Student: What is the target, and where does the antibody sit?

Tutor: It is a DUF2528 family protein from Acinetobacter, possibly just one domain. The site is mainly a helix, with neighbouring strand and loop residues.

Student: Here is the target sequence: MSIWWEIDIKTGIVDHDSISWINDNFEVTEDTVFDLSQDLLQINFKNQKIILDVGWYPDLDANGAFRTELIKDNDWENPIISVESKNIGSLKHDIGRAISDRIYE

And the starting antibody Fv, numbered sequentially along each chain: VH: QVQLQQSGPELVKPGASVKMSCKASGYDFTKYSYGWVKQRTGQGLEWIGEIIAVDGVVYYNEKFKDKATLTADKSSNTAYMQLSSLTSEDSAVYFCARLSFFSIYDSDYWGQGTTVTVSS VL: DIELTQSPASLSASVGETVTITCRASGNIDKVLAWYQQKQGKSPQLLVYKASKLADGVPSRFSGSGSGTQYSLKINSLQPEDFGSYYCQHLELQTPYTFGGGTKLEIK

Tutor: All the structures and binding effects we discuss are computed, not measured.

Student: What does heavy-chain F101H do?

Tutor: It is predicted to be very harmful. Phe101 in CDR-H3 lies against the target's Lys92, His93 and Arg97, whereas histidine leaves no reliable placement for the antibody. A smaller, more polar ring probably covers their hydrocarbon portions less well.

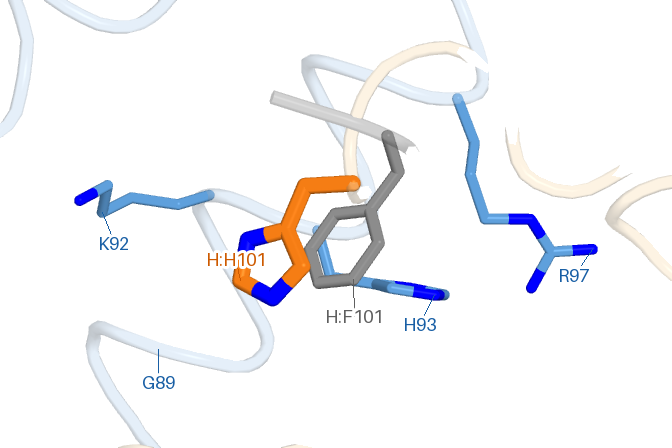
Heavy-chain F101H with target Gly89, Lys92, His93 and Arg97, showing the old side chain in gray, the new in orange and the target in blue. These views use one predicted model apiece and draw its polar contacts as dashes; the discussion ignores those that don't recur across predictions.

Student: And heavy-chain I104P, in the same loop?

Tutor: That is predicted to improve binding, and becomes the current lead. Ile104 has no consistent partner, but proline meets target Arg97 and may stiffen the loop. Light-chain Gln94 also shifts from target Ile80, Ile81 and Ser82 toward Val83, gaining a hydrogen bond to target Asp94.

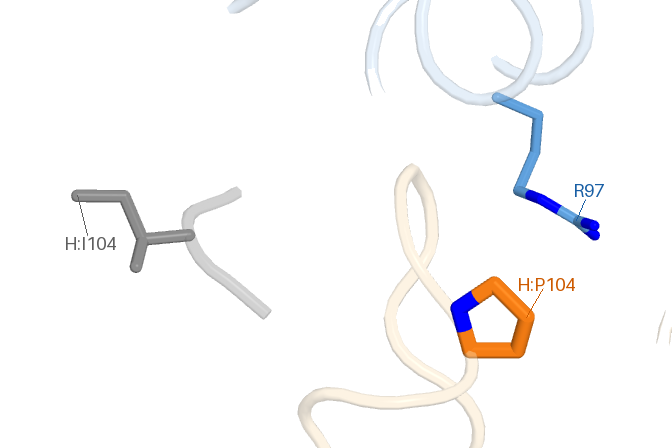
Heavy-chain I104P with target Arg97, the old binder overlaid on the new pose.

Student: What about heavy-chain D55E?

Tutor: Predicted affinity decreases sharply. Asp55 in CDR-H2 touches target Asn87 and Gly89 and hydrogen-bonds to Ser90, including its backbone. With glutamate the pose becomes uncertain. The charge is unchanged, so the extra length probably spoils the fit at the start of the helix.

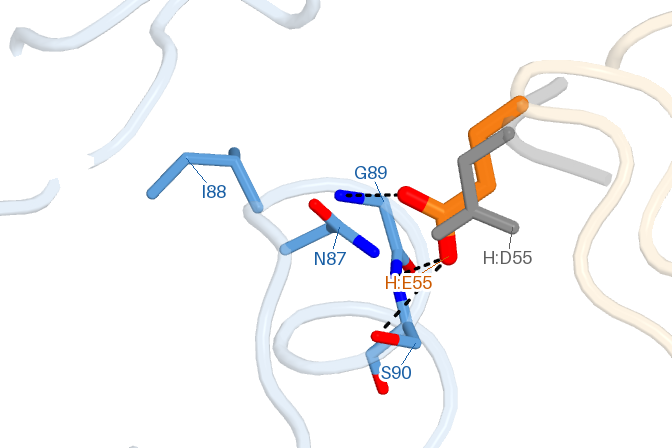
Heavy-chain D55E with target Asn87, Ile88, Gly89 and Ser90.

Student: How does light-chain Q94L fare?

Tutor: It is predicted to bind far worse. Leucine keeps this CDR-L3 position against target Val83 but cannot make glutamine's hydrogen bonds to Asp94 and the Glu84 backbone. New heavy-chain contacts, including a salt bridge from Glu50 to target Arg97, apparently fail to compensate.

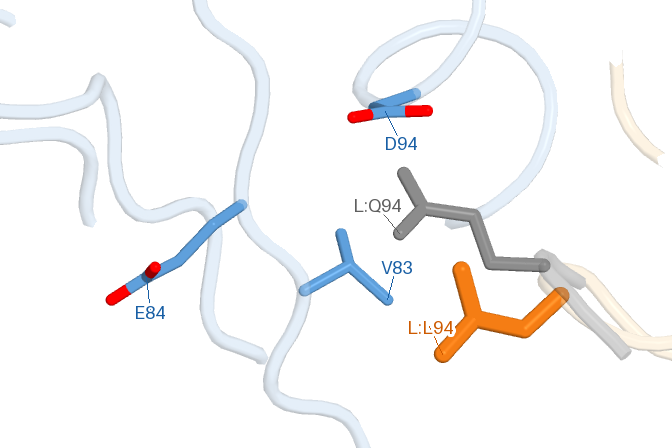
Light-chain Q94L with target Val83, Glu84 and Asp94.

Student: What happens with light-chain V32R?

Tutor: This substitution is predicted to be strongly deleterious. Like valine, arginine in CDR-L1 touches target Asp101, but it brings a positive charge near Arg102, probably causing repulsion. Target Arg97 also loses its contacts with heavy-chain Pro104 and the light-chain Leu91 backbone.

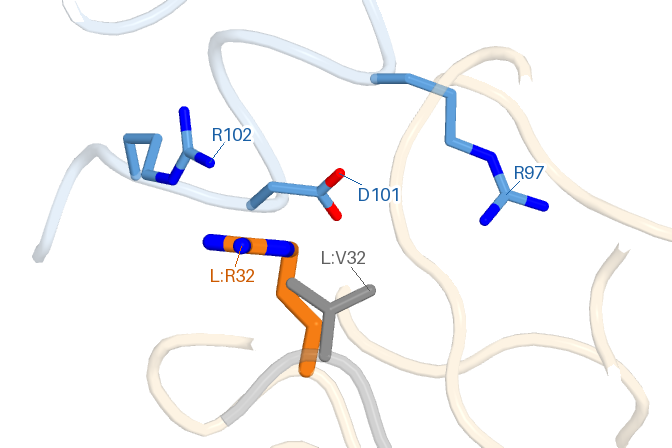
Light-chain V32R with target Arg97, Asp101 and Arg102.

Student: And light-chain L93R?

Tutor: It is predicted to impair binding greatly. Arginine retains this CDR-L3 leucine's contacts with target Val83 and Arg97 and adds a salt bridge to Asp94. However, light-chain Gln94 loses its bond to that aspartate, and heavy-chain Pro104 leaves Arg97. The new bridge seems to displace useful interactions.

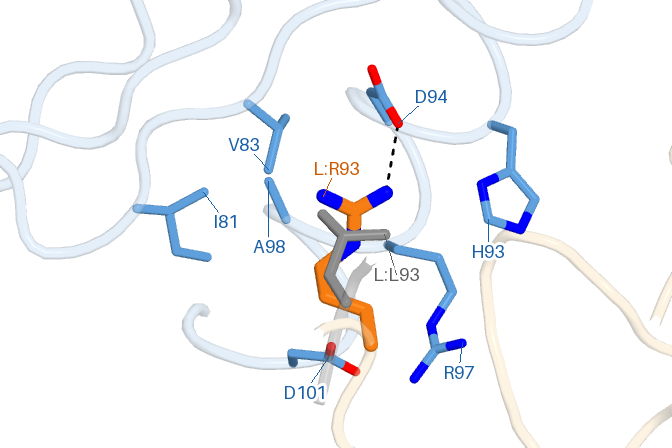
Light-chain L93R with target Val83, Asp94 and Arg97.

Student: What does heavy-chain E50S/D55N give?

Tutor: The pair is predicted to be very harmful, with no dependable pose. In CDR-H2, Glu50 only grazes target His93, while Asp55 bonds to Ser90. Asparagine keeps aspartate's size but loses a charge that may suit the helix's beginning. This step cannot separate the two effects.

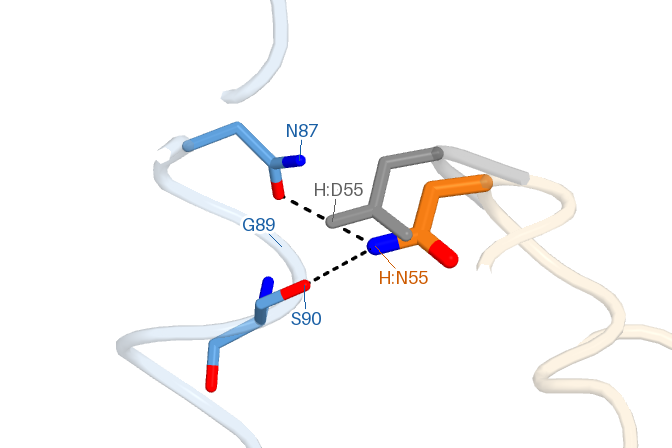
Heavy-chain D55N with target Asn87, Gly89 and Ser90.

Student: How about light-chain V32S?

Tutor: Predicted affinity decreases greatly. Valine rests against target Asp101, whereas serine only brushes it and Arg102, and light-chain Gln94 loses its bond to target Asp94. Together with the arginine result, this suggests that position 32 prefers moderate nonpolar bulk.

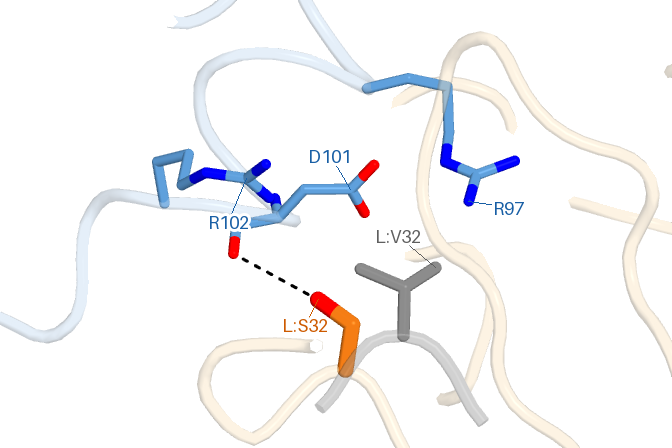
Light-chain V32S with target Arg97, Asp101 and Arg102.

Student: What about heavy-chain V57T with light-chain L93S?

Tutor: That design is predicted to bind much worse. Threonine in CDR-H2 weakens valine's contact with target Ser90, while serine gives up leucine's packing against Val83 and scarcely reaches Arg97. Both substitutions remove nonpolar surface, and either could be responsible.

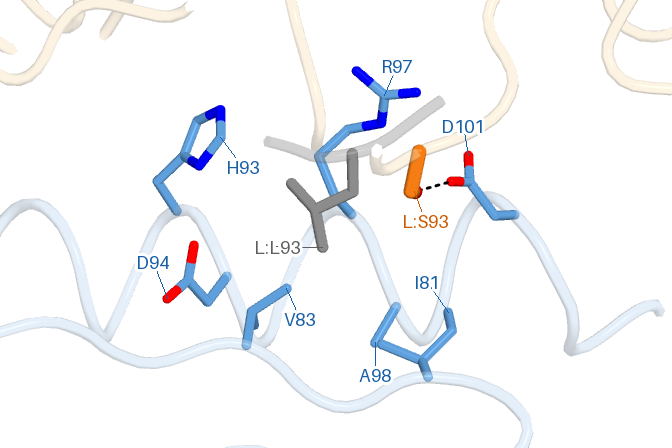
Light-chain L93S with target Val83, Arg97 and Asp101.

Student: And heavy-chain P104K?

Tutor: It is predicted to be highly deleterious. Proline's contact with target Arg97 disappears, and lysine finds no lasting partner. Heavy-chain Val54 also loses target Asp24, and light-chain Gln94 its bond to target Asp94, suggesting that proline helps set the overall pose.

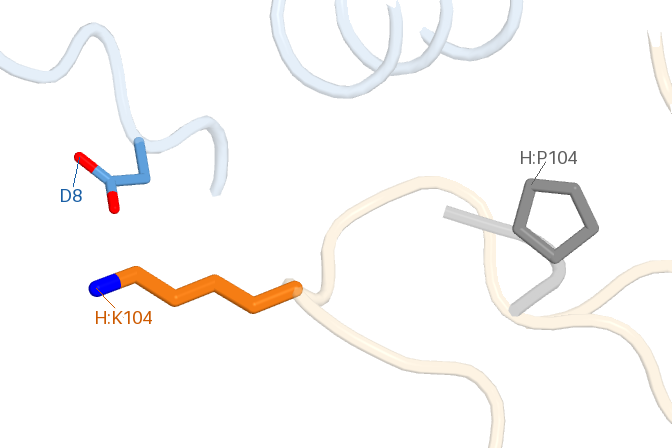
Heavy-chain P104K with target Asp8, the old binder overlaid on the new pose.

Student: What comes of heavy-chain V57N/F102S?

Tutor: The combination is predicted to impair binding. Asn57 replaces valine's packing against target Ser90 with a hydrogen bond. In CDR-H3, Phe102 covers target Glu6, Ile7 and Gly96, while serine just skims Gly96. Losing the ring is a plausible cause, though it is not isolated here.

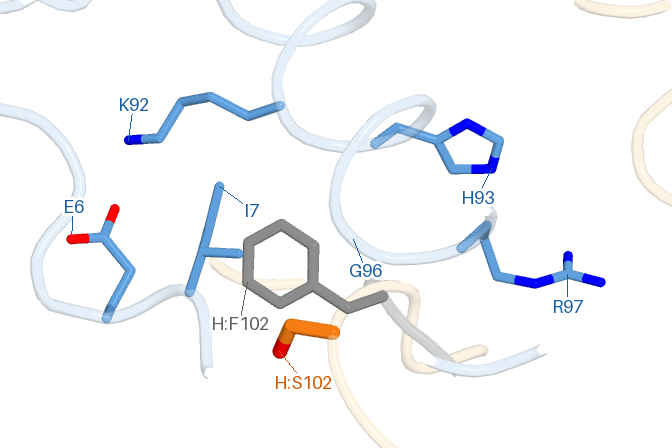
Heavy-chain F102S with target Glu6, Ile7 and Gly96.

Student: And heavy-chain F102Y with light-chain L93I?

Tutor: Predicted affinity decreases. Tyrosine keeps target Glu6 and Ile7 but loses Gly96, and isoleucine keeps Arg97 but trades Val83 for His93. Light-chain Gln94 returns to its starting partners. Exact shape seems to matter at one or both positions.

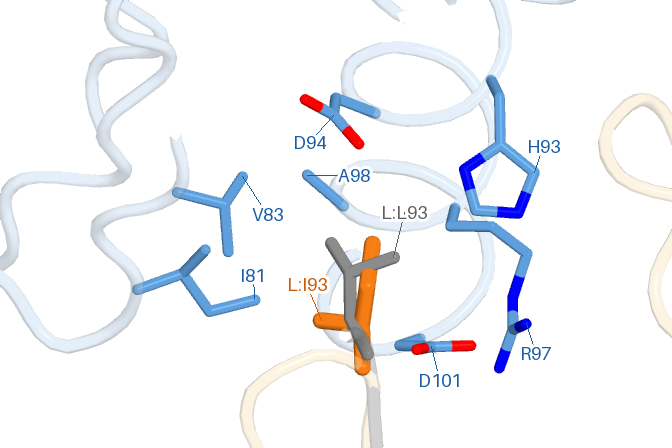
Light-chain L93I with target Val83, His93 and Arg97.

Student: What does heavy-chain D55G do?

Tutor: It is predicted to be very harmful, leaving the docking unresolved. Glycine removes the side chain that engages target Asn87, Gly89 and Ser90. Since glutamate also fares badly, the position appears to need a polar group at just the right reach.

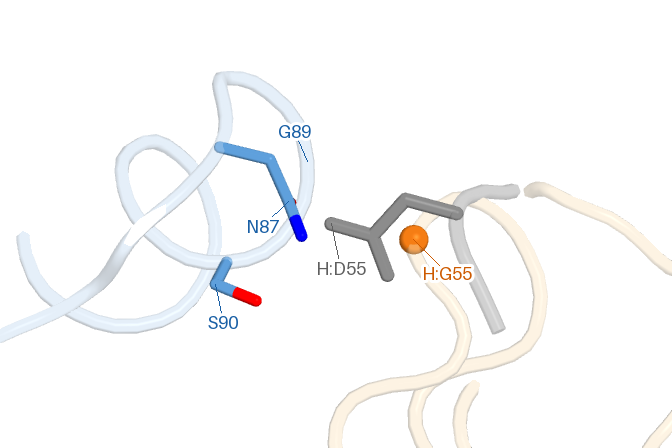
Heavy-chain D55G with target Asn87, Gly89 and Ser90.

Student: How does light-chain V32I/K50L fare?

Tutor: It is predicted to be beneficial, and joins Pro104 in the current lead. Ile32 keeps target Asp101 and also reaches Arg102. In CDR-L2, Leu50 gives up lysine's hydrogen bond to the target Ser100 backbone and makes only light contact, but removes a positive charge near target Lys10. Fuller packing, less repulsion or both could explain the gain.

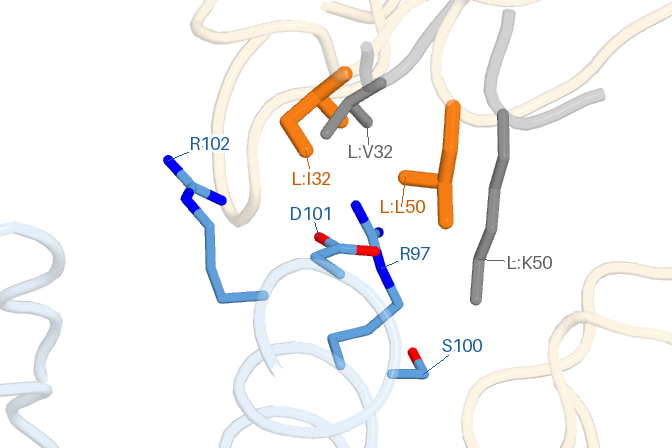
Light-chain V32I/K50L with target Ser100, Asp101 and Arg102.

Student: What about heavy-chain F101L/F102Q?

Tutor: This is predicted to bind far worse, and no trustworthy pose emerges. In the current lead, Phe101 lies against target Lys92 and His93, and Phe102 against Glu6, Ile7 and Lys92. The replacements probably cannot supply the same broad surface, though their individual costs are unknown.

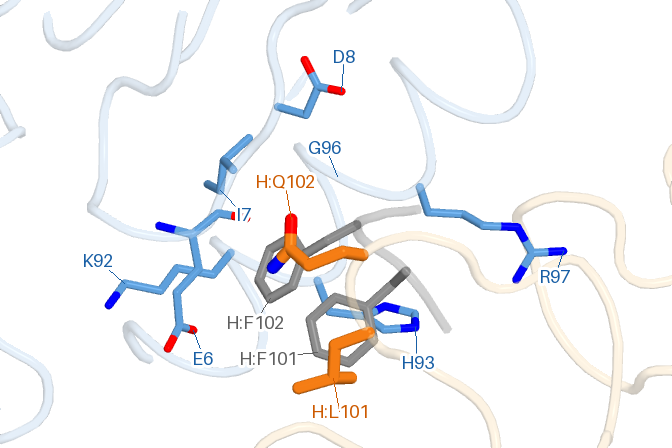
Heavy-chain F101L/F102Q with target Glu6, Ile7, Lys92 and His93.

Student: And heavy-chain K31H/D55T?

Tutor: Predicted affinity decreases steeply, and the antibody's position becomes uncertain. Lys31 in CDR-H1 forms a salt bridge with target Glu6, which mostly uncharged histidine is unlikely to preserve. Threonine replaces the aspartate bonded to the backbones of target Gly89 and Ser90. Either loss could matter.

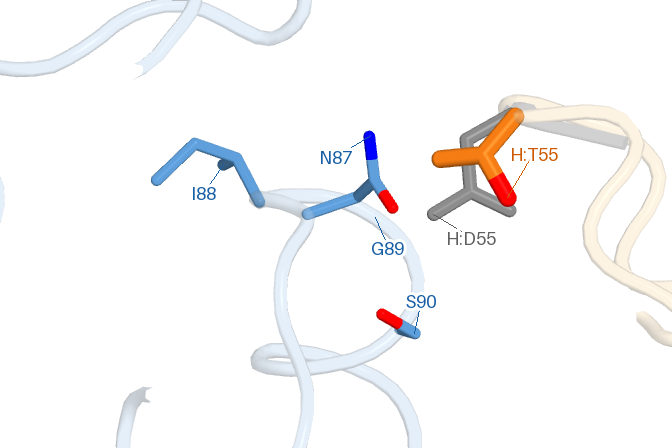
Heavy-chain D55T with target Asn87, Gly89 and Ser90, the variant overlaid on the earlier pose.

Student: What does heavy-chain V54L do?

Tutor: It is predicted to be helpful, and is kept in the current lead. This CDR-H2 position touches target Asp24 and Gly89 before and after, and heavy-chain Ile52 now meets Gly89 too. The longer side chain may better fill the space over the glycine, although the contacts change little.

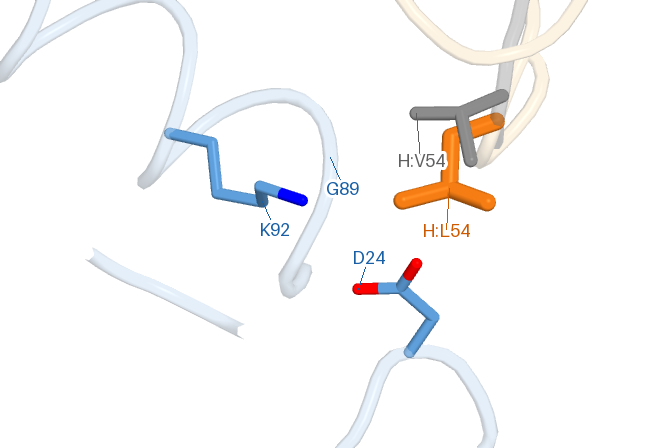
Heavy-chain V54L with target Asp24, Gly89 and Lys92.

Student: Which design is best overall?

Tutor: The one carrying heavy-chain V54L/I104P and light-chain V32I/K50L. It is predicted to bind far better than the start, with a confidently modelled interface. Its sequence is: VH: QVQLQQSGPELVKPGASVKMSCKASGYDFTKYSYGWVKQRTGQGLEWIGEIIALDGVVYYNEKFKDKATLTADKSSNTAYMQLSSLTSEDSAVYFCARLSFFSPYDSDYWGQGTTVTVSS VL: DIELTQSPASLSASVGETVTITCRASGNIDKILAWYQQKQGKSPQLLVYLASKLADGVPSRFSGSGSGTQYSLKINSLQPEDFGSYYCQHLELQTPYTFGGGTKLEIK

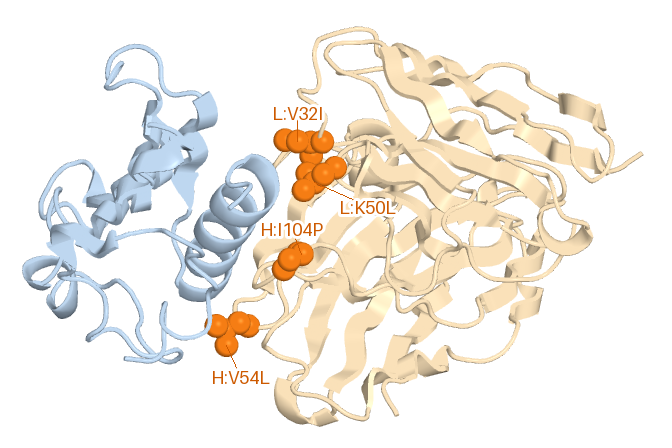
The final complex, with the target in pale blue, the binder in pale orange and side chains that differ from the start as orange spheres.

Student: So what does this target want from a binder?

Tutor: The predictions favor nonpolar cover along the helix, with well-placed polar anchors. On the heavy chain, that means Asp55 at target Gly89 and Ser90, Leu54 beside it, and Phe101 and Phe102 around target Lys92. Pro104 is favored too, perhaps for loop shape, since its contact with target Arg97 does not persist in the final model.

On the light chain, they favor Leu93 against target Val83 and Arg97, Gln94 bonding to target Glu84 and Asp94, and the nonpolar pair Ile32 and Leu50 near target Asp101. Salt bridges flank the site, from heavy-chain Lys31 to target Glu6 and from light-chain Asp30 and Glu92 to target Arg102, though no step tests them alone.

The predictions argue against replacing heavy-chain Asp55 or light-chain Gln94, shrinking the nonpolar contacts, or adding positive charge at heavy-chain 104 or light-chain 32 and 93.